Researcher: One loop arginine of the target, translation initiation factor IF-3, meets two acidic side chains and a methionine from a 65-residue minibinder.

The target sequence is: MKGGKRTQKAADKNRINEQITGVDEVRLIGTDGEQAGVVSINEALDAAAEAGVDLVEMSPNAEPPVCRLMDYGKFLFEKSKEQKEQKKKQKQIQVKEVKFRPGTDEGDYQVKLRNLRRFLEGGDKTKVTIRFRGREMAHQELGIELLNRVKNDLEEISIVESFPRRAEGRQMIMVLAPNKK

The starting binder is: GVSEEEDERMDELMDEIEELAKKSKTLEEFLKRYKEFRKKHPNVEELDKVVIYFFEESLEKRRRQ

Backbone model:
Amino acid sequence: MKGGKRTQKAADKNRINEQITGVDEVRLIGTDGEQAGVVSINEALDAAAEAGVDLVEMSPNAEPPVCRLMDYGKFLFEKSKEQKEQKKKQKQIQVKEVKFRPGTDEGDYQVKLRNLRRFLEGGDKTKVTIRFRGREMAHQELGIELLNRVKNDLEEISIVESFPRRAEGRQMIMVLAPNKK
Amino acid sequence: GVSEEEDERMDELMDEIEELAKKSKTLEEFLKRYKEFRKKHPNVEELDKVVIYFFEESLEKRRRQ
């Protein structure tokens, strides 16, 4: 950190400039990515000062350590931005399940549809499961009809990722993904 | 609907059909076993149109193992 004070954990542990102690020589990489070869630490510090950037220790365990000329503040900003985007990608993959019976009554249907709508609007994928019992297994068309109804009722906010052809394990599963963000 | 007792009885019959599927190496063998099963349970004719799925599921599970 150039002239700044760090009072918390050292999550970003690159040593920079005068923080690079105990090292006589470094392999220096310029701002354009060109290798300047092995130089003394003082030569590397002079190069950073002349270029108006930081000397950043990238590979402390190399022999000699590898250092790069860069704007370290900018590097940290870009790294934080990348980590934030990766975290968003991981978080977007949540799947919520809502279960129906082929004979689900209208009141119960509307409650479950509201839950599905809430999950989809919140950015979650949904697993719409029809559970078959008894003779219901012989009337799988009722399950397909129910899944089509759910699909149509959520058409404006969802995309069908998967739609079942028949029951498997005495259930049918349709997967809906959010249509928008 | 039907009573909970009837649902349970039918589910038990479907469990038996699943066991027949597990015992069968081929579809022909399964359908033979199912035909004998149906003689004992004439009141489940409705299942005839879906019974092949029990065998297909059993076969798929064995291939994944």
């Amino acid at each position: 950190m150039k002239g700044g004070k760090r009072t918390q954990k050292a999550a970003d542990k690159n040593r920079i400039n005068e923080q690079i102690t105990g090292v006589d020589e470094v392999r220096l990489i310029g701002t354009d990515g060109e290798q300047a070869g092995v130089v003394s630490i003082n030569e590397a510090l002079d190069a950073a000062a002349e270029a108006g950037v930081d000397l950043v220790e990238m590979s402390p365990n190399a022999e000699p350590p590898v250092c790069r000329l860069m704007d370290y503040g900018k590097f940290l900003f870009e790294k934080s931005k990348e980590q934030k985007e990766q975290k968003k990608k991981q978080k977007q993959i949540q799947v919520k399940e809502v279960k129906f019976r082929p004979g689900t009554d209208e009141g119960d249907y509307q409650v479950k549809l509201r839950n599905l709508r809430r999950f989809l609007e919140g950015g979650d994928k949904t697993k719409v499961t029809i559970r078959f019992r008894g003779r219901e297994m012989a009337h799988q068309e009722l399950g397909i009809e129910l899944l089509n109804r759910v699909k149509n009722d959520l058409e404006e906010i969802s995309i069908v990722e998967s739609f079942p052809r028949r029951a498997e394990g005495r259930q049918m599963i349709m997967v809906l993904a959010p249509n928008k963000k | 609907g039907v009573s909970e007792e009837e649902d349970e009885r039918m589910d038990e019959l479907m469990d038996e059909i699943e066991e027949l599927a597990k015992k069968s190496k081929t579809l022909e063998e399964f359908l033979k076993r199912y035909k004998e099963f149906r003689k004992k349970h004439p009141n489940v004719e409705e299942l005839d149109k879906v019974v092949i799925y029990f065998f297909e599921e059993s076969l798929e599970k064995r291939r994944r193992q």

Modeller: That is Arg170. With target Arg101, Arg133, Arg135 and Arg166, it makes a positively charged site, faced by the binder's first and third helices. All the complexes here are computed, so both structures and binding outcomes are predictions rather than measurements.

Researcher: If binder Asp15 to Tyr were made, would the mutant lose grip on the target?

Modeller: Yes, its predicted grip loosens. Asp15, on the first helix, forms a salt bridge with target Arg170, and tyrosine has no charge to sustain it. That loss is a likely cause, though the mutant cannot be placed reliably. The start remains the incumbent.

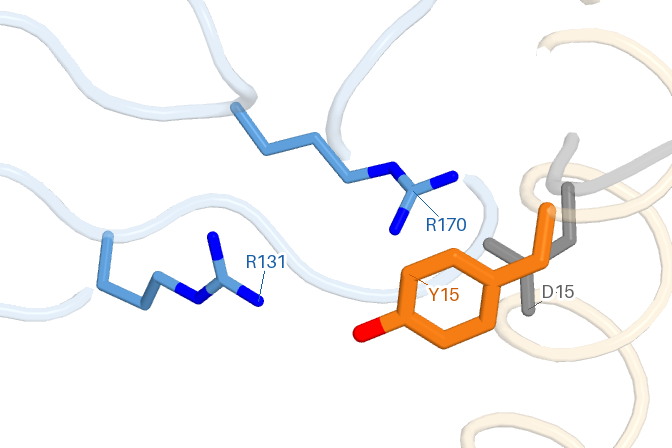
Binder Asp15 to Tyr, with the old side chain gray, the new one orange, and target Arg131 and Arg170 blue. In every panel, a dashed line is a polar contact in that particular model; some don't hold up in repeat predictions, and the text doesn't count them.

Researcher: Do binder Glu46 to Pro, Glu56 to Gln and Glu57 to Gln together favour binding or disfavour it?

Modeller: They strongly disfavour predicted binding, and the docking becomes uncertain. In the incumbent's third helix, Glu46 pairs with target Arg135 and Glu56 with target Arg166, while Glu57 touches target Glu168 and hydrogen-bonds to the Gly169 backbone. Three charges disappear and proline may distort the helix, but the effects cannot be separated.

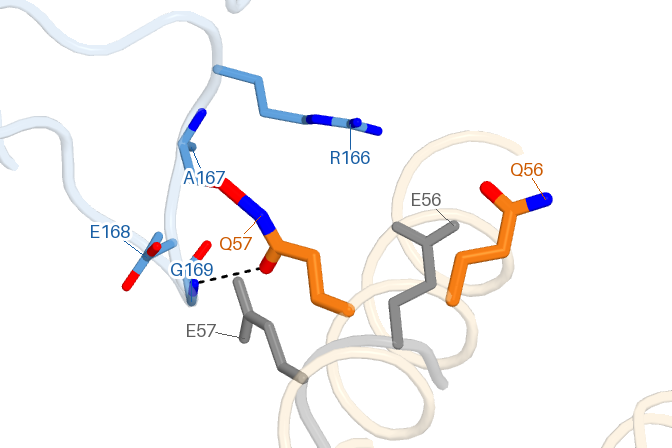
Binder Glu57 to Gln and Glu56 to Gln beside target Arg166, Ala167, Glu168 and Gly169.

Researcher: Consider binder Met10 to Asp. Does it raise, lower or preserve binding?

Modeller: It lowers predicted binding, leaving no dependable arrangement. Met10, on the first helix, lies against target Gly134 and Arg135. A short, charged aspartate probably cannot replace that packing, even beside an arginine.

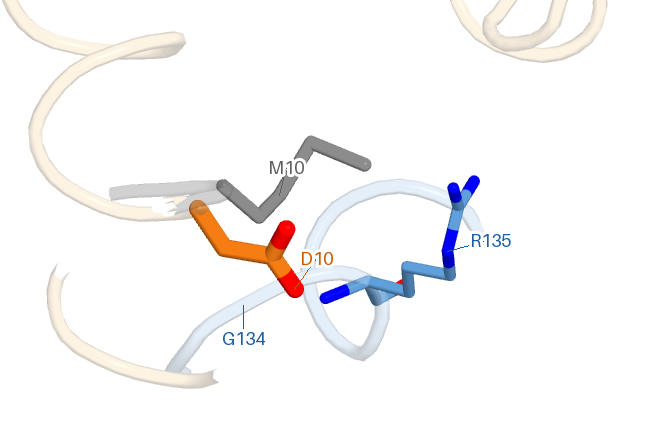
Binder Met10 to Asp, overlaid on the incumbent's pose, with target Gly134 and Arg135.

Researcher: I only have budget for mutants that improve binding. Does binder Asp15 to Gln qualify?

Modeller: It doesn't; expected binding goes down, and the placement is unclear. Glutamine can hydrogen-bond but cannot keep the salt bridge to target Arg170. With tyrosine also falling short, charge seems to matter here.

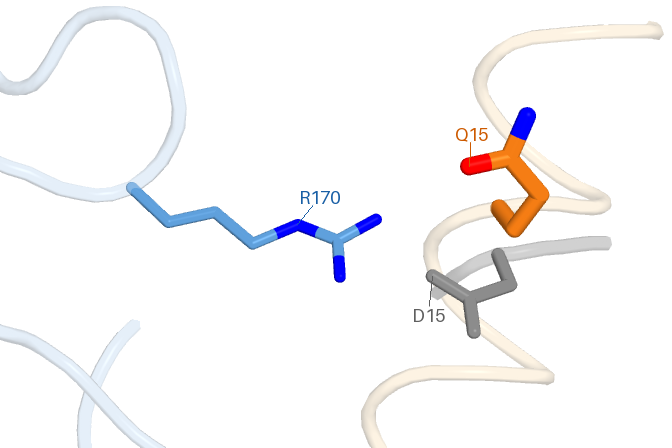
Binder Asp15 to Gln beside target Arg170.

Researcher: Would binder Met14 to Ile loosen the grip?

Modeller: No, the modelled grip tightens, and this becomes the incumbent. On the first helix, isoleucine keeps methionine's contacts with target Met137 and Arg170 but leaves Gly134. Binder Asp11 gains a salt bridge to that arginine and binder Leu47 meets target Met137 and Ala138, while binder Asn43 loses a backbone hydrogen bond to target Arg135. The compact, branched side chain may let its neighbours settle closer.

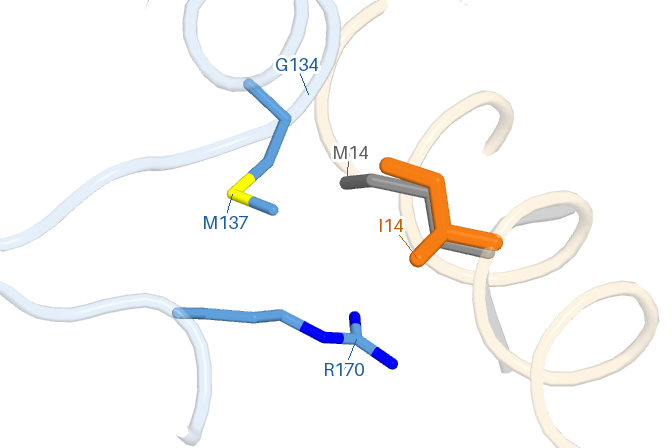
Binder Met14 to Ile with target Gly134, Met137 and Arg170.

Researcher: Does binder Glu60 to Asp favour binding or disfavour it?

Modeller: Neither, it seems from the prediction. Either acid on the third helix pairs with target Arg166 while sitting near the like-charged Glu168, so the balance probably changes little. Binder Asn43 recovers its backbone bond, but the incumbent stays.

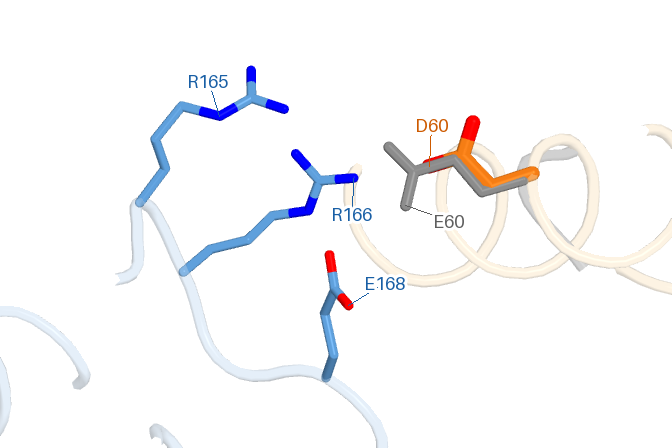
Binder Glu60 to Asp near target Arg165, Arg166 and Glu168.

Researcher: Consider binder Glu6 to Met, Ile14 to Val and Phe54 to Val. Do they raise, lower or preserve binding?

Modeller: They lower computed binding sharply, with no convincing complex. Glu6 loses the charge that pairs with target Arg135, and the other edits shrink two side chains resting on target Met137. Either kind of loss could contribute.

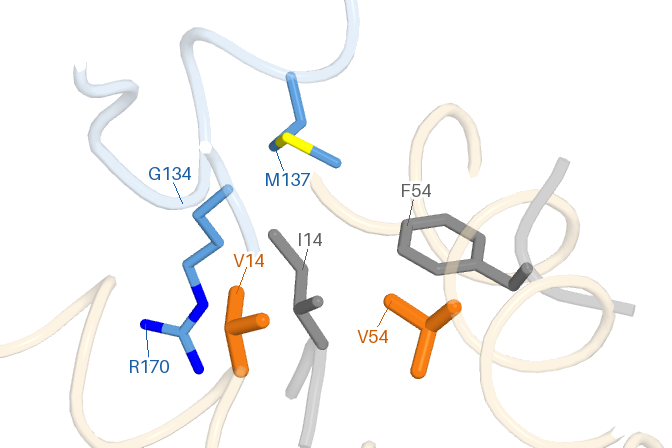
Binder Ile14 to Val and Phe54 to Val with target Gly134, Met137 and Arg170.

Researcher: Does the combination of binder Ile14 to Met, Glu18 to Tyr and Glu56 to Gln qualify for my budget?

Modeller: It doesn't; predicted binding falls a long way, and the geometry is unresolved. It undoes the helpful isoleucine and removes the acids paired with target Arg170 and Arg166. No single edit can take the blame.

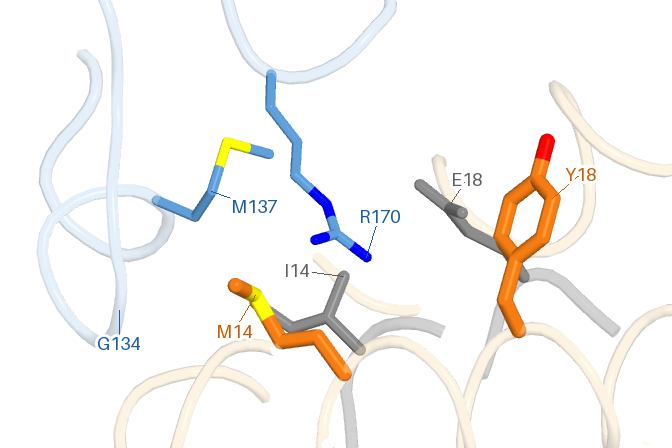
Binder Ile14 to Met and Glu18 to Tyr with target Gly134, Met137 and Arg170.

Researcher: If binder Ala21 to Val were made, would it lose grip?

Modeller: Yes, its grip is predicted to loosen. Neither side chain at this first-helix position steadily touches the target. Yet binder Glu18, Glu46 and Leu47 lose contacts with target Arg170, Ala138 and Met137 respectively, although binder Val50 gains one with that methionine. The extra bulk may shift how the helices sit.

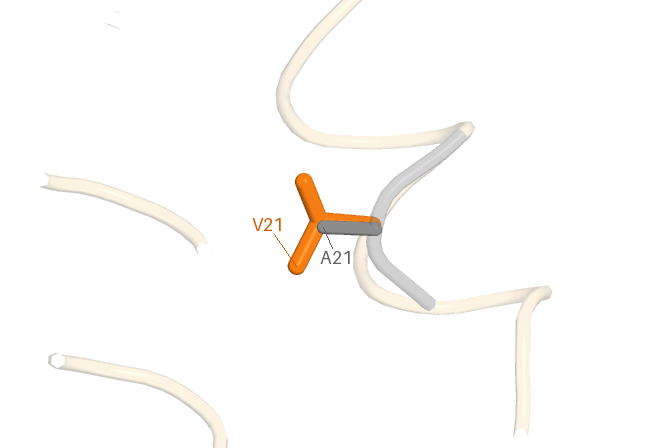
Binder Ala21 to Val, with no target residue close enough to draw.

Researcher: Does binder Tyr53 to Gln favour binding or disfavour it?

Modeller: It favours predicted binding and joins Ile14 in the incumbent. The third-helix tyrosine leans on target Gln140 and Arg166. Glutamine keeps the arginine contact and hydrogen-bonds to target Gln140 and the Ala167 backbone. Those bonds apparently outweigh two losses: binder Leu47's contact with target Met137, and binder Glu60's salt bridge to target Arg166.

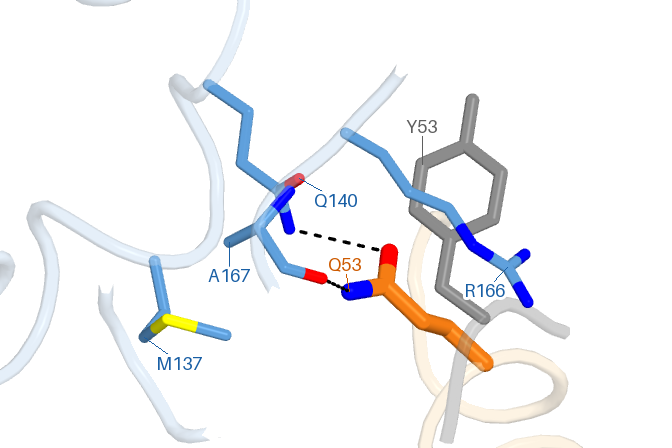
Binder Tyr53 to Gln among target Met137, Gln140, Arg166 and Ala167.

Researcher: Consider binder Asp11 to Met. Is binding raised, lowered or preserved?

Modeller: Greatly lowered in the prediction, with no settled placement. From the first helix, Asp11 forms salt bridges with target Arg133 and Arg170, hydrogen-bonds to the Gly134 backbone and shares a backbone hydrogen bond with Arg170. Methionine cannot reproduce the carboxylate's interactions, which probably explains the drop.

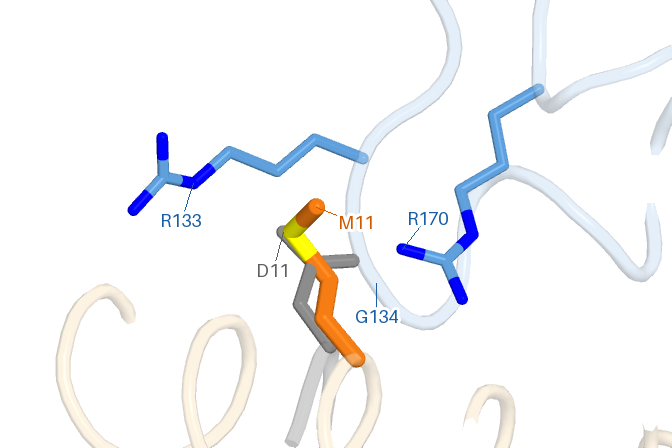
Binder Asp11 to Met with target Arg133, Gly134 and Arg170.

Researcher: Does binder Glu56 to Met earn a place in the budget?

Modeller: It doesn't; modelled binding goes down. The salt bridge to target Arg166 disappears, and methionine finds no lasting contact. Binder Glu60 no longer sits near the like charge of target Glu168, but that relief seems insufficient.

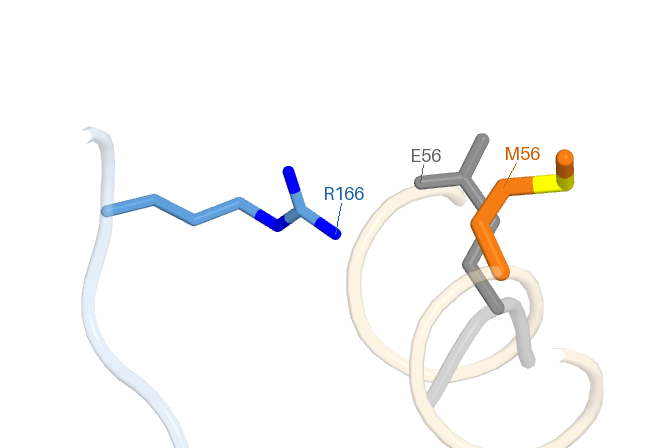
Binder Glu56 to Met beside target Arg166.

Researcher: Would the binder lose grip with Asp11 to Tyr?

Modeller: Yes, its expected grip loosens severely, and its position becomes doubtful. Tyrosine's hydroxyl can hydrogen-bond, but a large neutral ring seems a poor substitute for a small acid between target Arg133 and Arg170.

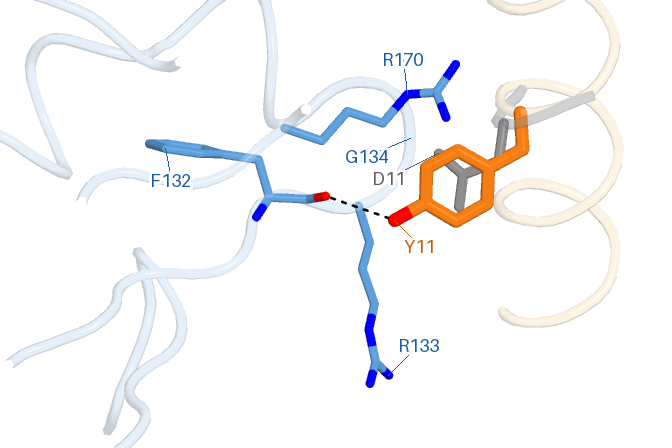
Binder Asp11 to Tyr with target Phe132, Arg133, Gly134 and Arg170.

Researcher: Does binder Glu18 to Asp favour binding or disfavour it?

Modeller: It disfavours computed binding. Both acids reach from the first helix to pair with target Arg170, so the contacts don't explain the result. Perhaps the longer glutamate does so with less strain.

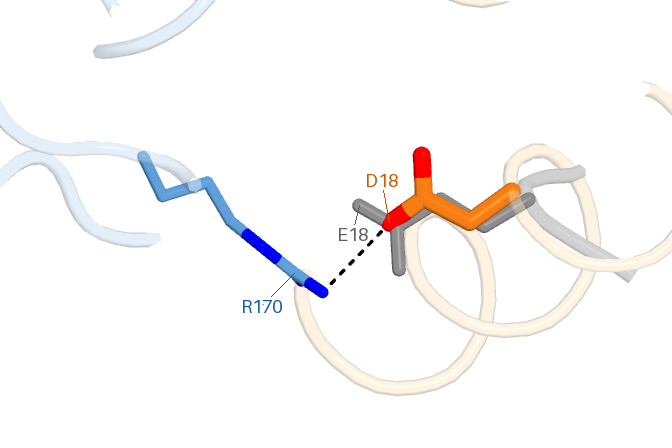
Binder Glu18 to Asp beside target Arg170.

Researcher: Consider binder Asp7 to Leu. Does it raise, lower or preserve binding?

Modeller: It raises predicted binding and is carried forward. This first-helix position gives up a salt bridge to target Arg101 but stays against Arg133. Binder Ile14 now touches target Gly134, and binder Glu46 hydrogen-bonds to target His139. Leucine may suit the hydrocarbon stretch of the Arg133 side chain better.

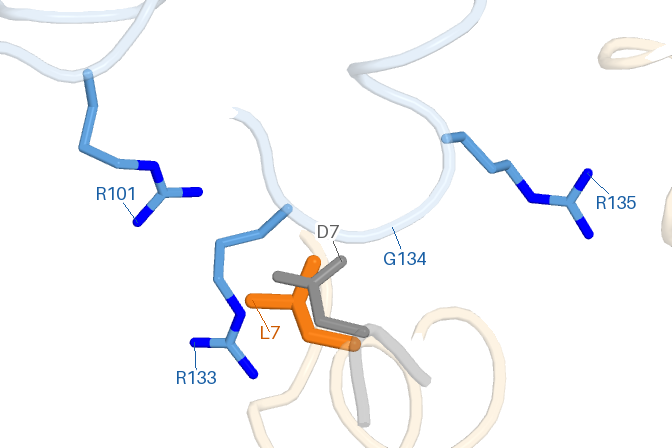
Binder Asp7 to Leu with target Arg101, Arg133, Gly134 and Arg135.

Researcher: On the same budget, does a binder with Leu7 to Tyr, Asn43 to Glu and Lys49 to Arg qualify?

Modeller: It qualifies; predicted binding goes up, and all three edits enter the incumbent. Tyr7 still rests on target Arg133 and adds hydrogen bonds to Arg101 and Glu136. In the binder's loop, Glu43 keeps the backbone bond to target Arg135. On the third helix, Arg49 retains the hydrogen bond to target Ala138's backbone, trading packing there for a salt bridge to Glu141. Binder Phe54 loses touch with target Met137. The new polar contacts plausibly help, but no edit is tested alone.

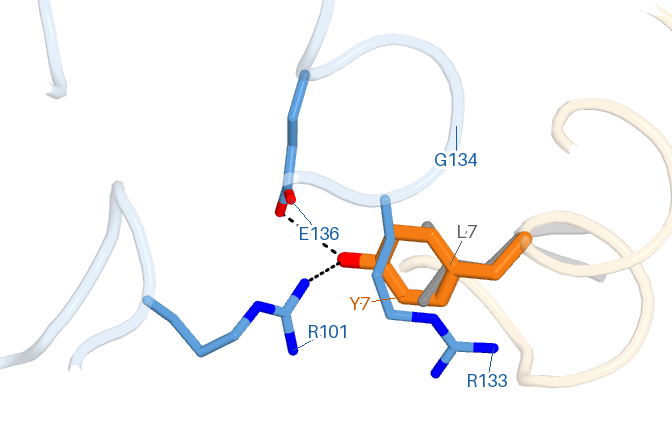
Binder Leu7 to Tyr with target Arg101, Arg133, Gly134 and Glu136.

Researcher: If binder Asp11 to Leu were made, would it lose grip?

Modeller: Yes, its modelled grip loosens greatly, with no trustworthy fit. In this incumbent, Asp11 holds target Arg170 and the Gly134 backbone. Leucine has a similar branched shape but is nonpolar, which again points to the carboxylate. The incumbent stands.

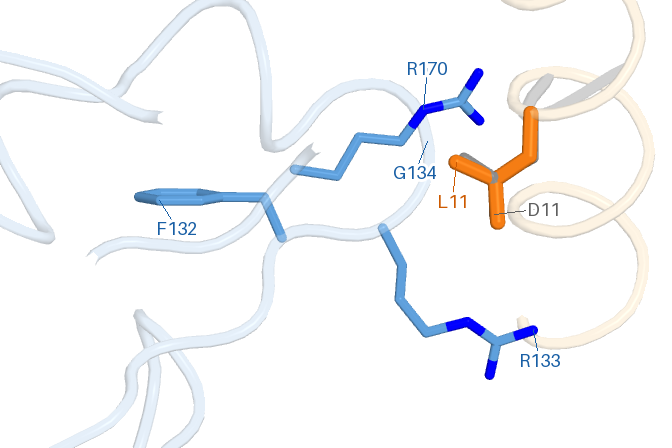
Binder Asp11 to Leu, overlaid on the incumbent's pose, with target Phe132, Arg133, Gly134 and Arg170.

Researcher: Which design comes out best overall?

Modeller: The one carrying Asp7 to Tyr, Met14 to Ile, Asn43 to Glu, Lys49 to Arg and Tyr53 to Gln. It is predicted to bind far better than the start, with a confidently modelled interface.

Its sequence is: GVSEEEYERMDELIDEIEELAKKSKTLEEFLKRYKEFRKKHPEVEELDRVVIQFFEESLEKRRRQ

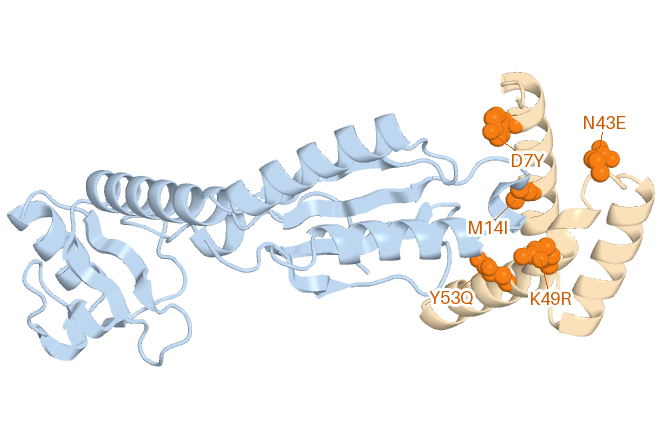
The whole final complex, with the target pale blue, the binder pale orange and side chains that differ from the start as orange spheres.

Researcher: So what does this target want from a binder?

Modeller: The predictions favour a row of acids facing target Arg170: binder Asp11, Asp15 and Glu18. Asp11 looks especially sensitive, and position 18 prefers the longer acid. Beside them, they favour nonpolar packing, with binder Met10 on target Gly134 and Arg135, and binder Ile14 on target Gly134, Met137 and Arg170. Not every arginine needs an acid, though: at binder position 7, leucine beats aspartate, and the best design has tyrosine, which both packs and hydrogen-bonds.

On the third helix, the predictions favour Gln53 for hydrogen bonding and Glu56 for pairing with target Arg166. The best design also pairs binder Glu46 with target Arg135 and binder Arg49 with target Glu141, though their separate contributions are unknown. The predictions argue against neutral replacements at binder positions 11, 15 and 56, aspartate at 10, and the added bulk of valine at 21, even though that position lies off the interface.